# Redesigning a nanobody against a Burkholderia acetyltransferase

The target was a GCN5-related N-acetyltransferase from Burkholderia.

Target sequence: MTSGDPLFTIASIDAAQTHPLRAAILLNGDLNACELAGDHAPTTLHVGVRDGRSNIVAVASLCEELRDDDPARPAWRLRGMAVDPTVRGMGFGRVLVQVCVRHAQAHGAALVWCTAREVAYRFYEKLGFTADGEMVTMPGRTDTAFYVMRRYIDRHSPAA

Starting nanobody, numbered sequentially rather than by an antibody scheme: QVQLVESGGGVVQPGRSLRLSCAASGFTSDTLIIGWYRQAPGKQRELVASIFIITGYKNYADSVKGRFTISRDNSKNTMYLQMNSLKPEDTAVYYCATTLLSLRGIDTYWGQGTQVTVSS

Co-folded model of the target and the binder:
């Protein structure tokens, strides 16, 4: 092998560019189910990490989506988080979350929220998200439970 | 907008060292990656070394691993590339670059470049 460690970059990407990794990691390979609500909204950010061969190896998406229980508070939803197993442990999930949080803050968000399965709870907790309460199920996904987790944005703080 | 100015290039013999500097008008909390690229005559620009600011993770191209070191001095808004054990194959224009989060998304900004020539 003539190449060593992959060289990684980060960039804004199109919604369609998120689909392969969303399908592989989140949707059991189903490319027809990759579209998420909010993917094409004018303010939505899709972000990807590329390896040295320009393959996208981690993705996340951030869209405006208010909470039903607090519709007066500007809220942005983090979703579609997927990291290729071959690059897990390199901190890319943390990078993507923090980029999304900073983007939401720059756009006046009061909070960022996500749905997190139990295995991801500590990951988001370490990044400043707090669970609303007990795990819940989604309509149509009764075999899957998740936390609704929120990170409140201090709009008086400089971007960090 | 970020302005980047490279310095420290020159002509040196194989096996010698050079230190490149990149002065920035300002690295901010919006800075995601800082790095060095190079472009040899007739070749595509390639990433040489970079730092992911949030994690501190450093990338190096295989061809420079163990010889080059990227570093940053936050107090001076300056990035460095220490280049040791230089080879003729390292001859290129070296560009510093920074990737930033802006209101429109993620963008990369480039310096003007500095020539490094390694010849016997």
């Amino acid at each position: 092998m003539t190449s060593g460690d992959p060289l990684f970059t980060i960039a804004s990407i199109d919604a369609a560019q998120t689909h392969p990794l969303r399908a592989a990691i989140l949707l059991n390979g189903d490319l027809n189910a990759c579209e998420l609500a909010g993917d094409h909204a004018p303010t939505t950010l899709h972000v990807g990490v590329r390896d040295g061969r320009s393959n996208i190896v981690a993705v996340a998406s951030l869209c405006e989506e208010l909470r039903d229980d607090d519709p007066a508070r500007p809220a942005w939803r983090l979703r579609g988080m997927a990291v290729d197993p071959t690059v897990r442990g390199m901190g890319f999930g943390r990078v993507l979350v923090q980029v999304c949080v900073r983007h939401a803050q720059a756009h006046g968000a009061a909070l960022v929220w996500c749905t997190a399965r139990e295995v991801a709870y500590r990951f988001y907790e370490k990044l400043g998200f707090t669970a609303d309460g007990e795990m819940v199920t989604m309509p149509g996904r009764t075999d899957t439970a998740f936390y609704v987790m929120r990170r409140y944005i201090d709009r008086h703080s400089p971007a960090a | 907008q970020v302005q980047l100015v490279e310095s420290g290039g020159g002509v040196v013999q194989p096996g010698r060292s050079l230190r490149l500097s990149c002065a920035a008008s300002g690295f901010t909390s919006d800075t995601l990656i800082i790095g060095w690229y190079r472009q040899a005559p007739g070749k595509q620009r390639e990433l040489v070394a970079s730092i992911f600011i949030i994690t501190g993770y450093k990338n190096y191209a295989d061809s420079v691993k163990g010889r080059f070191t990227i570093s940053r001095d936050n107090s001076k808004n300056t990035m460095y590339l220490q280049m040791n054990s230089l080879k003729p194959e390292d001859t290129a224009v070296y560009y510093c670059a920074t990737t930033l989060l802006s209101l429109r998304g993620i963008d990369t900004y480039w310096g003007q470049g500095t020539q490094v020539t390694v010849s016997s």

All the structures and binding effects described here were predicted by computer, and none was measured at the bench.

## S29→G, T99→E and L103→R

Let's begin with S29→G in CDR1 and T99→E and L103→R in CDR3. Computed binding stayed about level, so the starting nanobody remained the working design.

The pose, however, changed. Glycine lost serine's faint contacts with target R102 and A160, while the glutamate formed a salt bridge with target R102 and lay against P158. Binder residue 103 left target A106 for a backbone hydrogen bond to R94. Gains and losses may have cancelled.

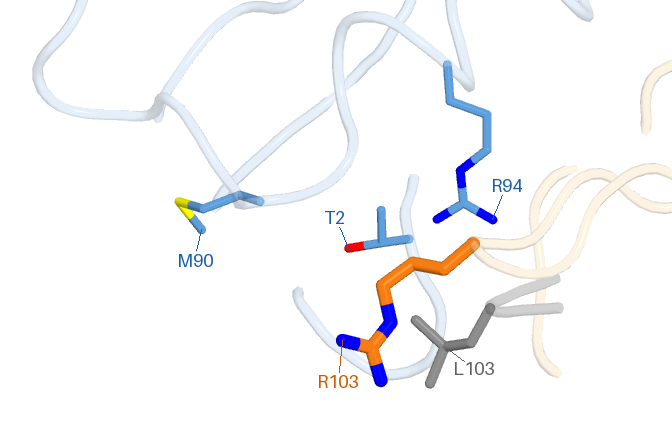
L103→R near target T2, M90 and R94, with the old binder laid onto the new pose, the old side chain gray, the new one orange and target residues blue. These views use one predicted model apiece and draw its polar contacts as dashes; the text counts only contacts that most of the models share.

## I54→V and L101→K

With I54→V in CDR2 and L101→K in CDR3, computed binding went down sharply.

Binder I54 had rested against target V95 and Q98, and L101 against V99, R102 and H103 farther along that helix. The variant could not be placed reliably. Valine offered less hydrophobic surface, and lysine may have been repelled by target R102, but neither was tested alone.

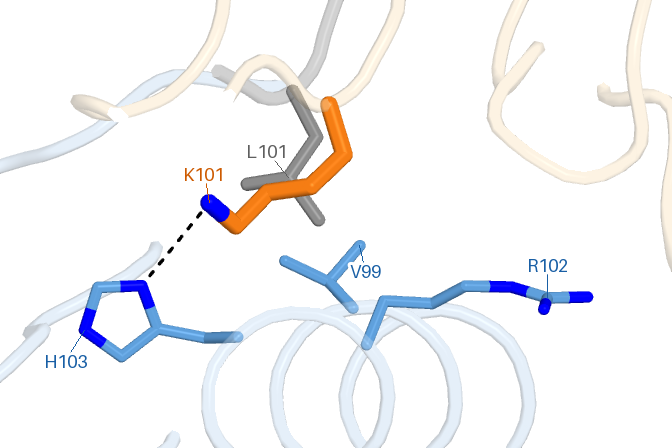
L101→K with target V99, R102 and H103.

## I33→V, I54→W and Y57→R

Next came I33→V in CDR1 with I54→W and Y57→R in CDR2. Computed binding went down.

Binder I33 had met target T9 and I10, I54 had met V95 and Q98, and Y57 had covered F8 and M90. The new pose was uncertain. Perhaps tryptophan crowded the helix, or charged arginine suited tyrosine's nonpolar neighbors poorly.

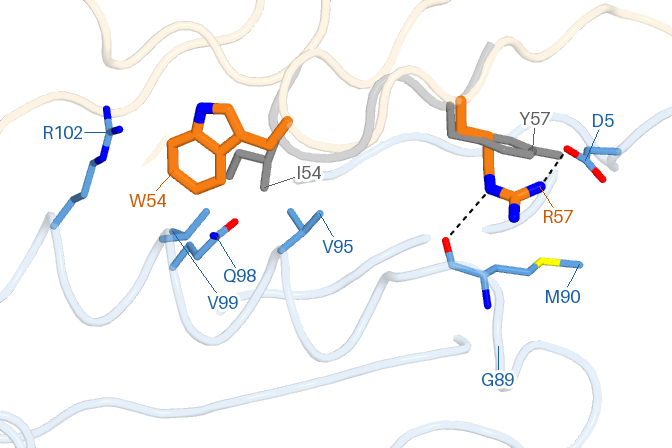
I54→W and Y57→R with target D5, G89, M90, V95, Q98, V99 and R102.

## F52→Y, L101→M and I106→Q

Combining F52→Y in CDR2 with L101→M and I106→Q in CDR3 sent computed binding far down.

Consider what these residues had been doing. Binder F52 sat against target F8, T9 and F92, L101 against the helix around V99, and I106 against I10, A11 and V47. No dependable pose emerged. Adding a hydroxyl and an amide to largely nonpolar contacts may have been costly.

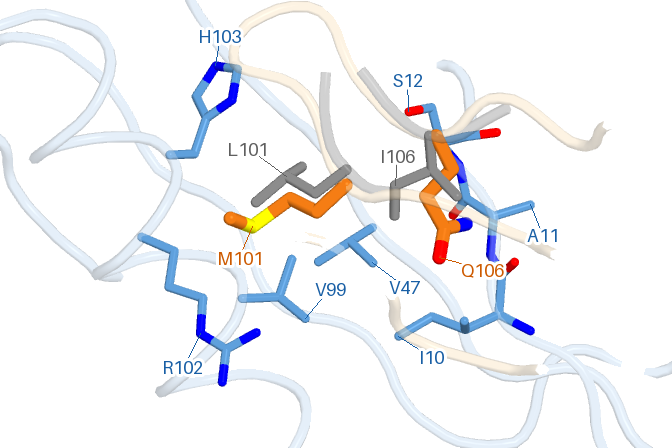
I106→Q and L101→M laid onto the earlier pose, with target I10, A11, S12, V47, V99, R102 and H103.

## I53→T and S102→T

This variant carried I53→T in CDR2 and S102→T in CDR3. Computed binding went up, and it became the working design.

The contacts did not explain the gain. Binder position 53 had no consistent target partner before or after, and position 102 only grazed target H103 either way. An effect on loop shape was possible, from either threonine or both.

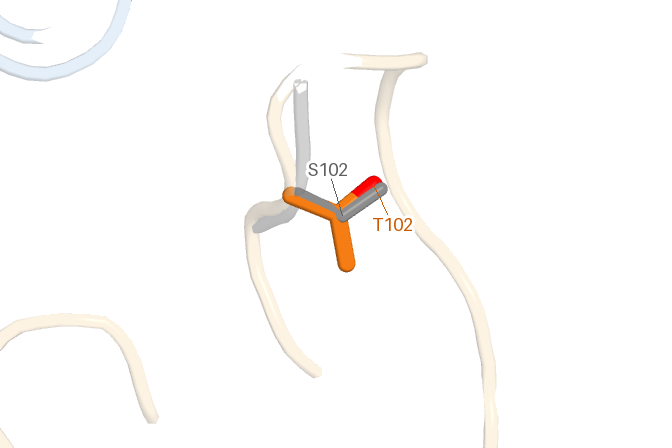
S102→T, with no target residue near enough to draw.

## N59→I, L103→H and I106→V

After N59→I in CDR2 and L103→H and I106→V in CDR3, computed binding went down steeply.

Isoleucine at binder position 59 touched target L7 and F8 but lacked asparagine's hydrogen bond to the F8 backbone. Histidine hydrogen-bonded to target H107 but gave up A106, and the shorter valine kept target I10, A11 and S12 but lost V47. Binder L32, F52 and Y57 also shed contacts along target residues 8 to 10, suggesting a looser hold on that stretch.

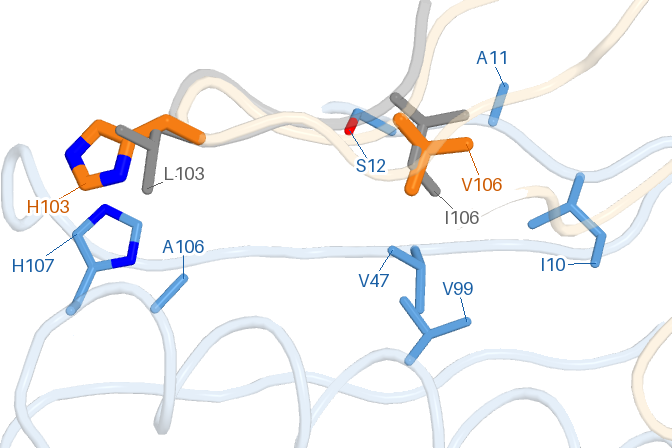
I106→V and L103→H with target I10, A11, S12, V47, V99, A106 and H107.

## L101→M, L103→Q and I106→Y

Now take L101→M, L103→Q and I106→Y, all in CDR3. Together they drove computed binding a long way down.

The binder's leucines had lined the target helix from V99 to H107, while I106 lay against the strand residues I10, A11 and V47. Tyrosine may have been too large there, though without a trustworthy pose that remained a guess.

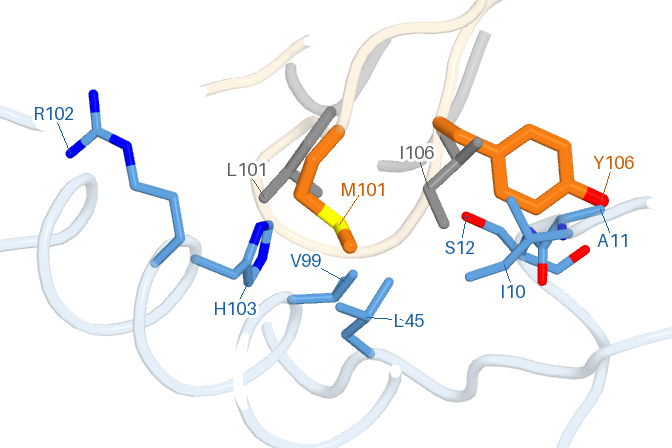
I106→Y and L101→M laid onto the earlier pose, with target I10, A11, S12, L45, V99, R102 and H103.

## S29→G and I34→V

The CDR1 substitutions S29→G and I34→V left computed binding essentially unchanged and were not kept.

Binder S29 had only brushed target R102, A159 and A160, and glycine lost those contacts. Position 34 had no regular partner in either form. Elsewhere, binder T55 came away from target G91. Apparently the lost contacts contributed little.

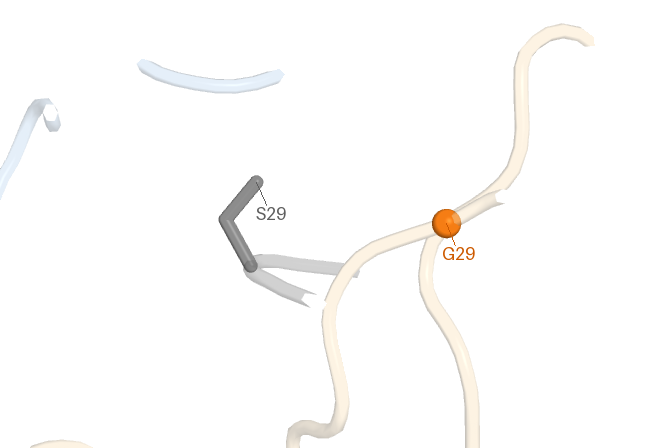
S29→G, with the old binder laid onto the new pose and no target residue close enough to show.

## L32→W, Y57→R and L103→W

Here each CDR received a substitution: L32→W, Y57→R and L103→W. Computed binding went down by a wide margin.

Binder L32 had fitted between target I10 and V99, Y57 against F8 and M90, and L103 against A106 and H107. The variant's placement was unresolved. The tryptophans may have needed too much room, and Y57→R had now appeared in two losing variants, though never alone.

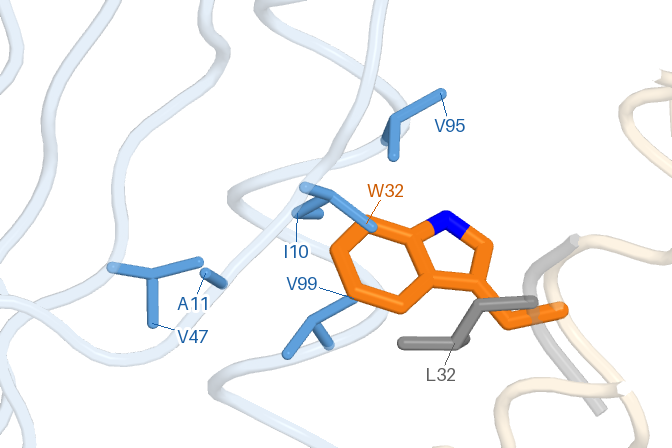
L32→W laid onto the earlier pose, with target I10, A11, V47, V95 and V99.

## I33→Q, L103→N and I106→F

When I33→Q in CDR1 joined L103→N and I106→F in CDR3, computed binding went down heavily.

Amides replaced the hydrocarbon that had faced target T9 and I10 at one site and A106 and H107 at another. No reliable pose showed the consequences, but the ring at binder position 106 again suggested a poor fit beside target I10 and A11.

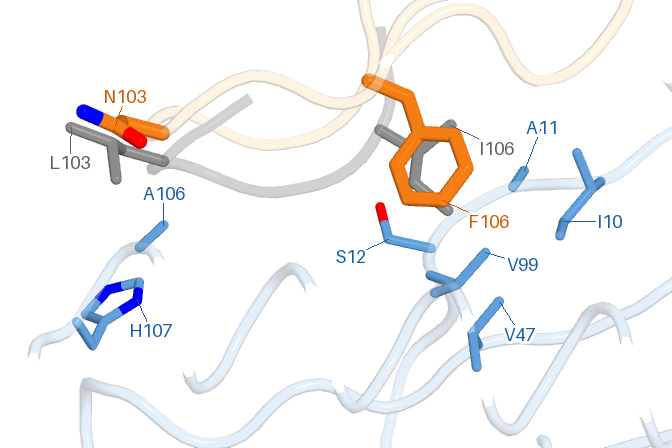
I106→F and L103→N with target I10, A11, S12, V47, V99, A106 and H107.

## D30→Q, Y57→V and I106→M

Another variant spanned the three CDRs with D30→Q, Y57→V and I106→M. Its computed binding went far down.

Glutamine removed the charge behind binder D30's salt bridge to target R102, and valine removed the ring beside target F8 and M90. Flexible methionine replaced branched isoleucine near target I10. Any of these could have mattered, and the pose was too uncertain to say more.

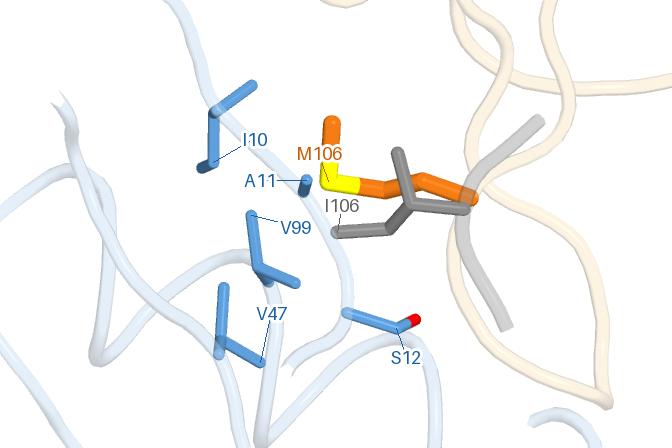
I106→M laid onto the earlier pose, with target I10, A11, S12, V47 and V99.

## I33→T, I34→V and G56→D

With I33→T and I34→V in CDR1 and G56→D in CDR2, computed binding went up. All three entered the working design.

Where binder I33 had pressed against target T9 and I10, threonine merely skimmed I10. Binder positions 34 and 56 still had no steady partners. Binder I54 gained target R102, while L32 and I106 both lost target I10. These shifts offered no clear explanation for the improvement.

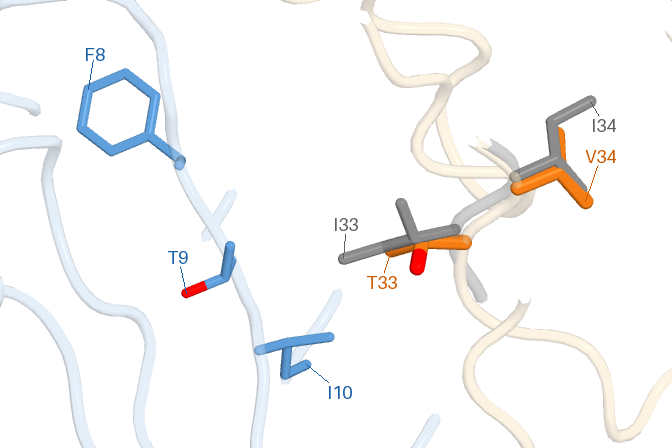
I33→T and I34→V with target F8, T9 and I10.

## I54→V, N59→D and G105→N

Then came I54→V and N59→D in CDR2 with G105→N in CDR3, and computed binding went down.

Valine kept target V95 and Q98 and traded R102 for R94, including a backbone hydrogen bond. Aspartate preserved the contact with target L7 and the bond to the F8 backbone. Binder residue 105 still grazed target S12 and L45, but no longer H103. The contacts left the cause unclear, though a charge beside nonpolar target L7 may have been unfavorable.

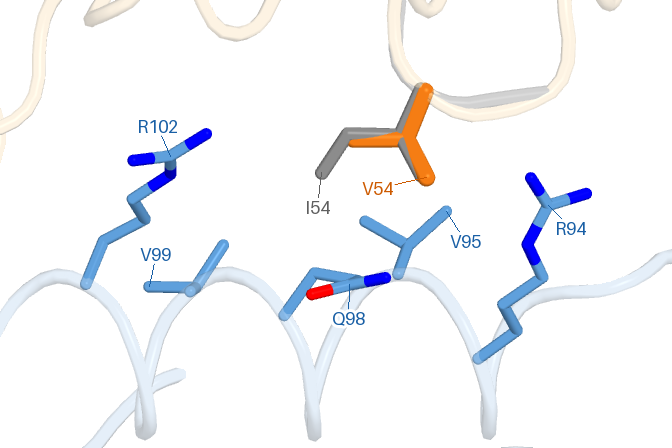
I54→V with target R94, V95, Q98, V99 and R102.

## T99→D, T102→K and L103→R

Back in CDR3, T99→D, T102→K and L103→R took computed binding up, giving a new working design.

Binder positions 99 and 102 remained in only light contact with target I10 and H103, respectively. Arginine lost target A106 but stayed against H107 and kept the backbone hydrogen bond to it. Meanwhile, binder I54 gained target R94, and I106 regained target I10 while losing V47. The loops may have settled more favorably, but no single substitution could be credited.

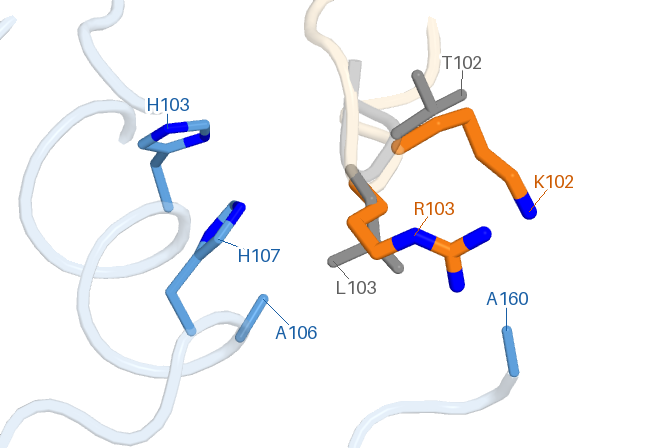
L103→R and T102→K with target H103, A106, H107 and A160.

## T53→I, K102→S and R103→I

T53→I in CDR2 and K102→S in CDR3 restored starting residues, alongside R103→I. Computed binding went down sharply.

Locally, little changed. Binder position 53 still lacked a partner, 102 still grazed target H103, and isoleucine at 103 held target H107 and added A106. Binder I54 did lose target R94. That hardly accounted for so large a drop, although the result fitted the earlier gain from changing positions 53 and 102.

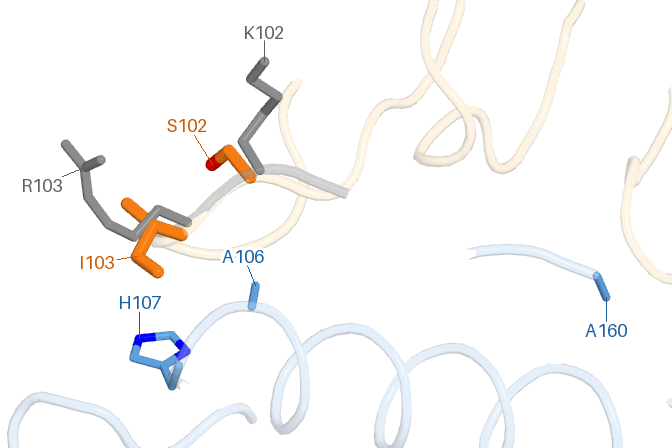
R103→I and K102→S with target A106, H107 and A160.

## V34→I, D99→T and R103→L

Three reversions, V34→I in CDR1 with D99→T and R103→L in CDR3, brought computed binding down.

Contacts at binder positions 34 and 99 were unchanged, and leucine recovered target A106. However, binder I54 lost target R94 and I106 lost target I10. Both contacts had arrived with the variant that introduced D99 and R103, so the effect may have been indirect.

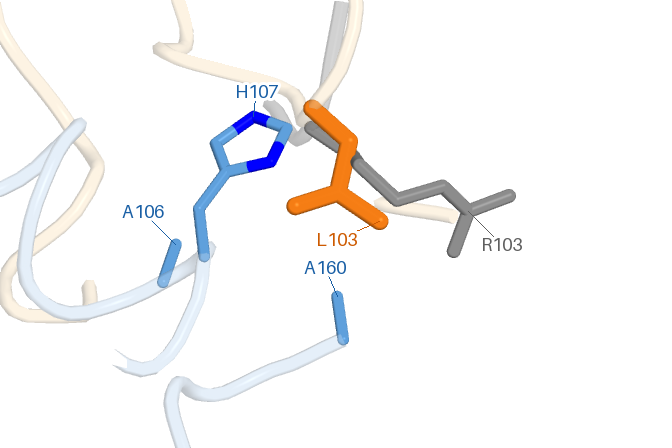
R103→L with target A106, H107 and A160.

## S50→G, N59→P and D99→Y

For S50→G and N59→P in CDR2 with D99→Y in CDR3, computed binding went down greatly.

Binder S50 and D99 had only brushed target F8 and I10, respectively, whereas N59 had hydrogen-bonded to the F8 backbone. The variant had no convincing pose. Proline could not donate that bond and, together with glycine, may have unsettled the binder's backbone.

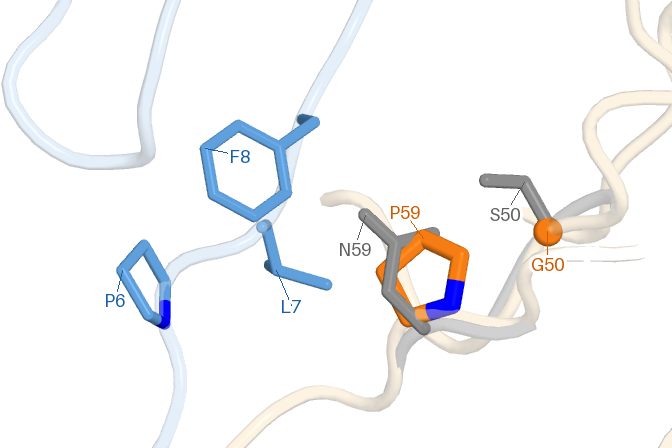
N59→P and S50→G laid onto the earlier pose, with target P6, L7 and F8.

## What this target wanted from a binder

The best design was the one completed by T99→D, T102→K and L103→R. Relative to the start, it carried I33→T, I34→V, I53→T, G56→D, T99→D, S102→K and L103→R. Its computed binding was far higher, and its interface was confidently predicted.

Final sequence: QVQLVESGGGVVQPGRSLRLSCAASGFTSDTLTVGWYRQAPGKQRELVASIFTITDYKNYADSVKGRFTISRDNSKNTMYLQMNSLKPEDTAVYYCATDLLKRRGIDTYWGQGTQVTVSS

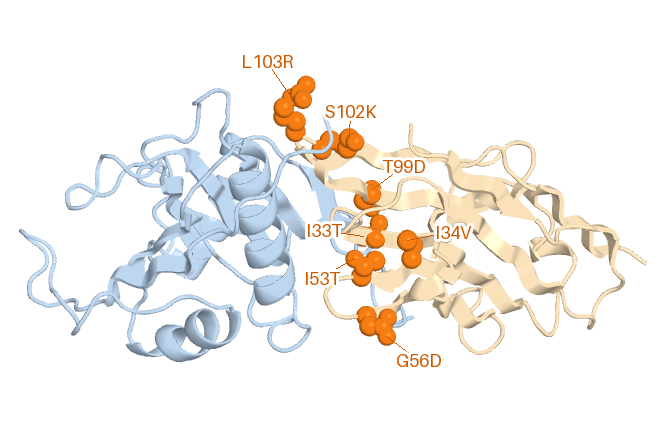
The final complex, with the target pale blue, the binder pale orange and side chains that differ from the start as orange spheres.

So what did the predictions favor? First, they favored keeping the hydrophobic center. That meant aromatic binder residues F52 and Y57 around target F8, aliphatic L32, I54 and L101 along the target helix from R94 to H103, and isoleucine at 106 against target I10 and A11.

Second, they favored polar contacts around that center, notably a neutral amide at binder position 59 bonding to the target's F8 backbone. In the final model, binder S29, I54, R103 and I106 made backbone hydrogen bonds to target R102, R94, H107 and S12, respectively, and framework K65 formed a salt bridge with target D5. The gains came from groups of mostly polar or charged substitutions at the edge of the interface or outside it.

The predictions argued against adding bulk or charge to the center, or trimming it. Every variant that altered binder L32, F52, I54, Y57, N59, L101 or I106 had lower computed binding. Those substitutions always came with others, so the case for preserving the group was stronger than the case for any one member.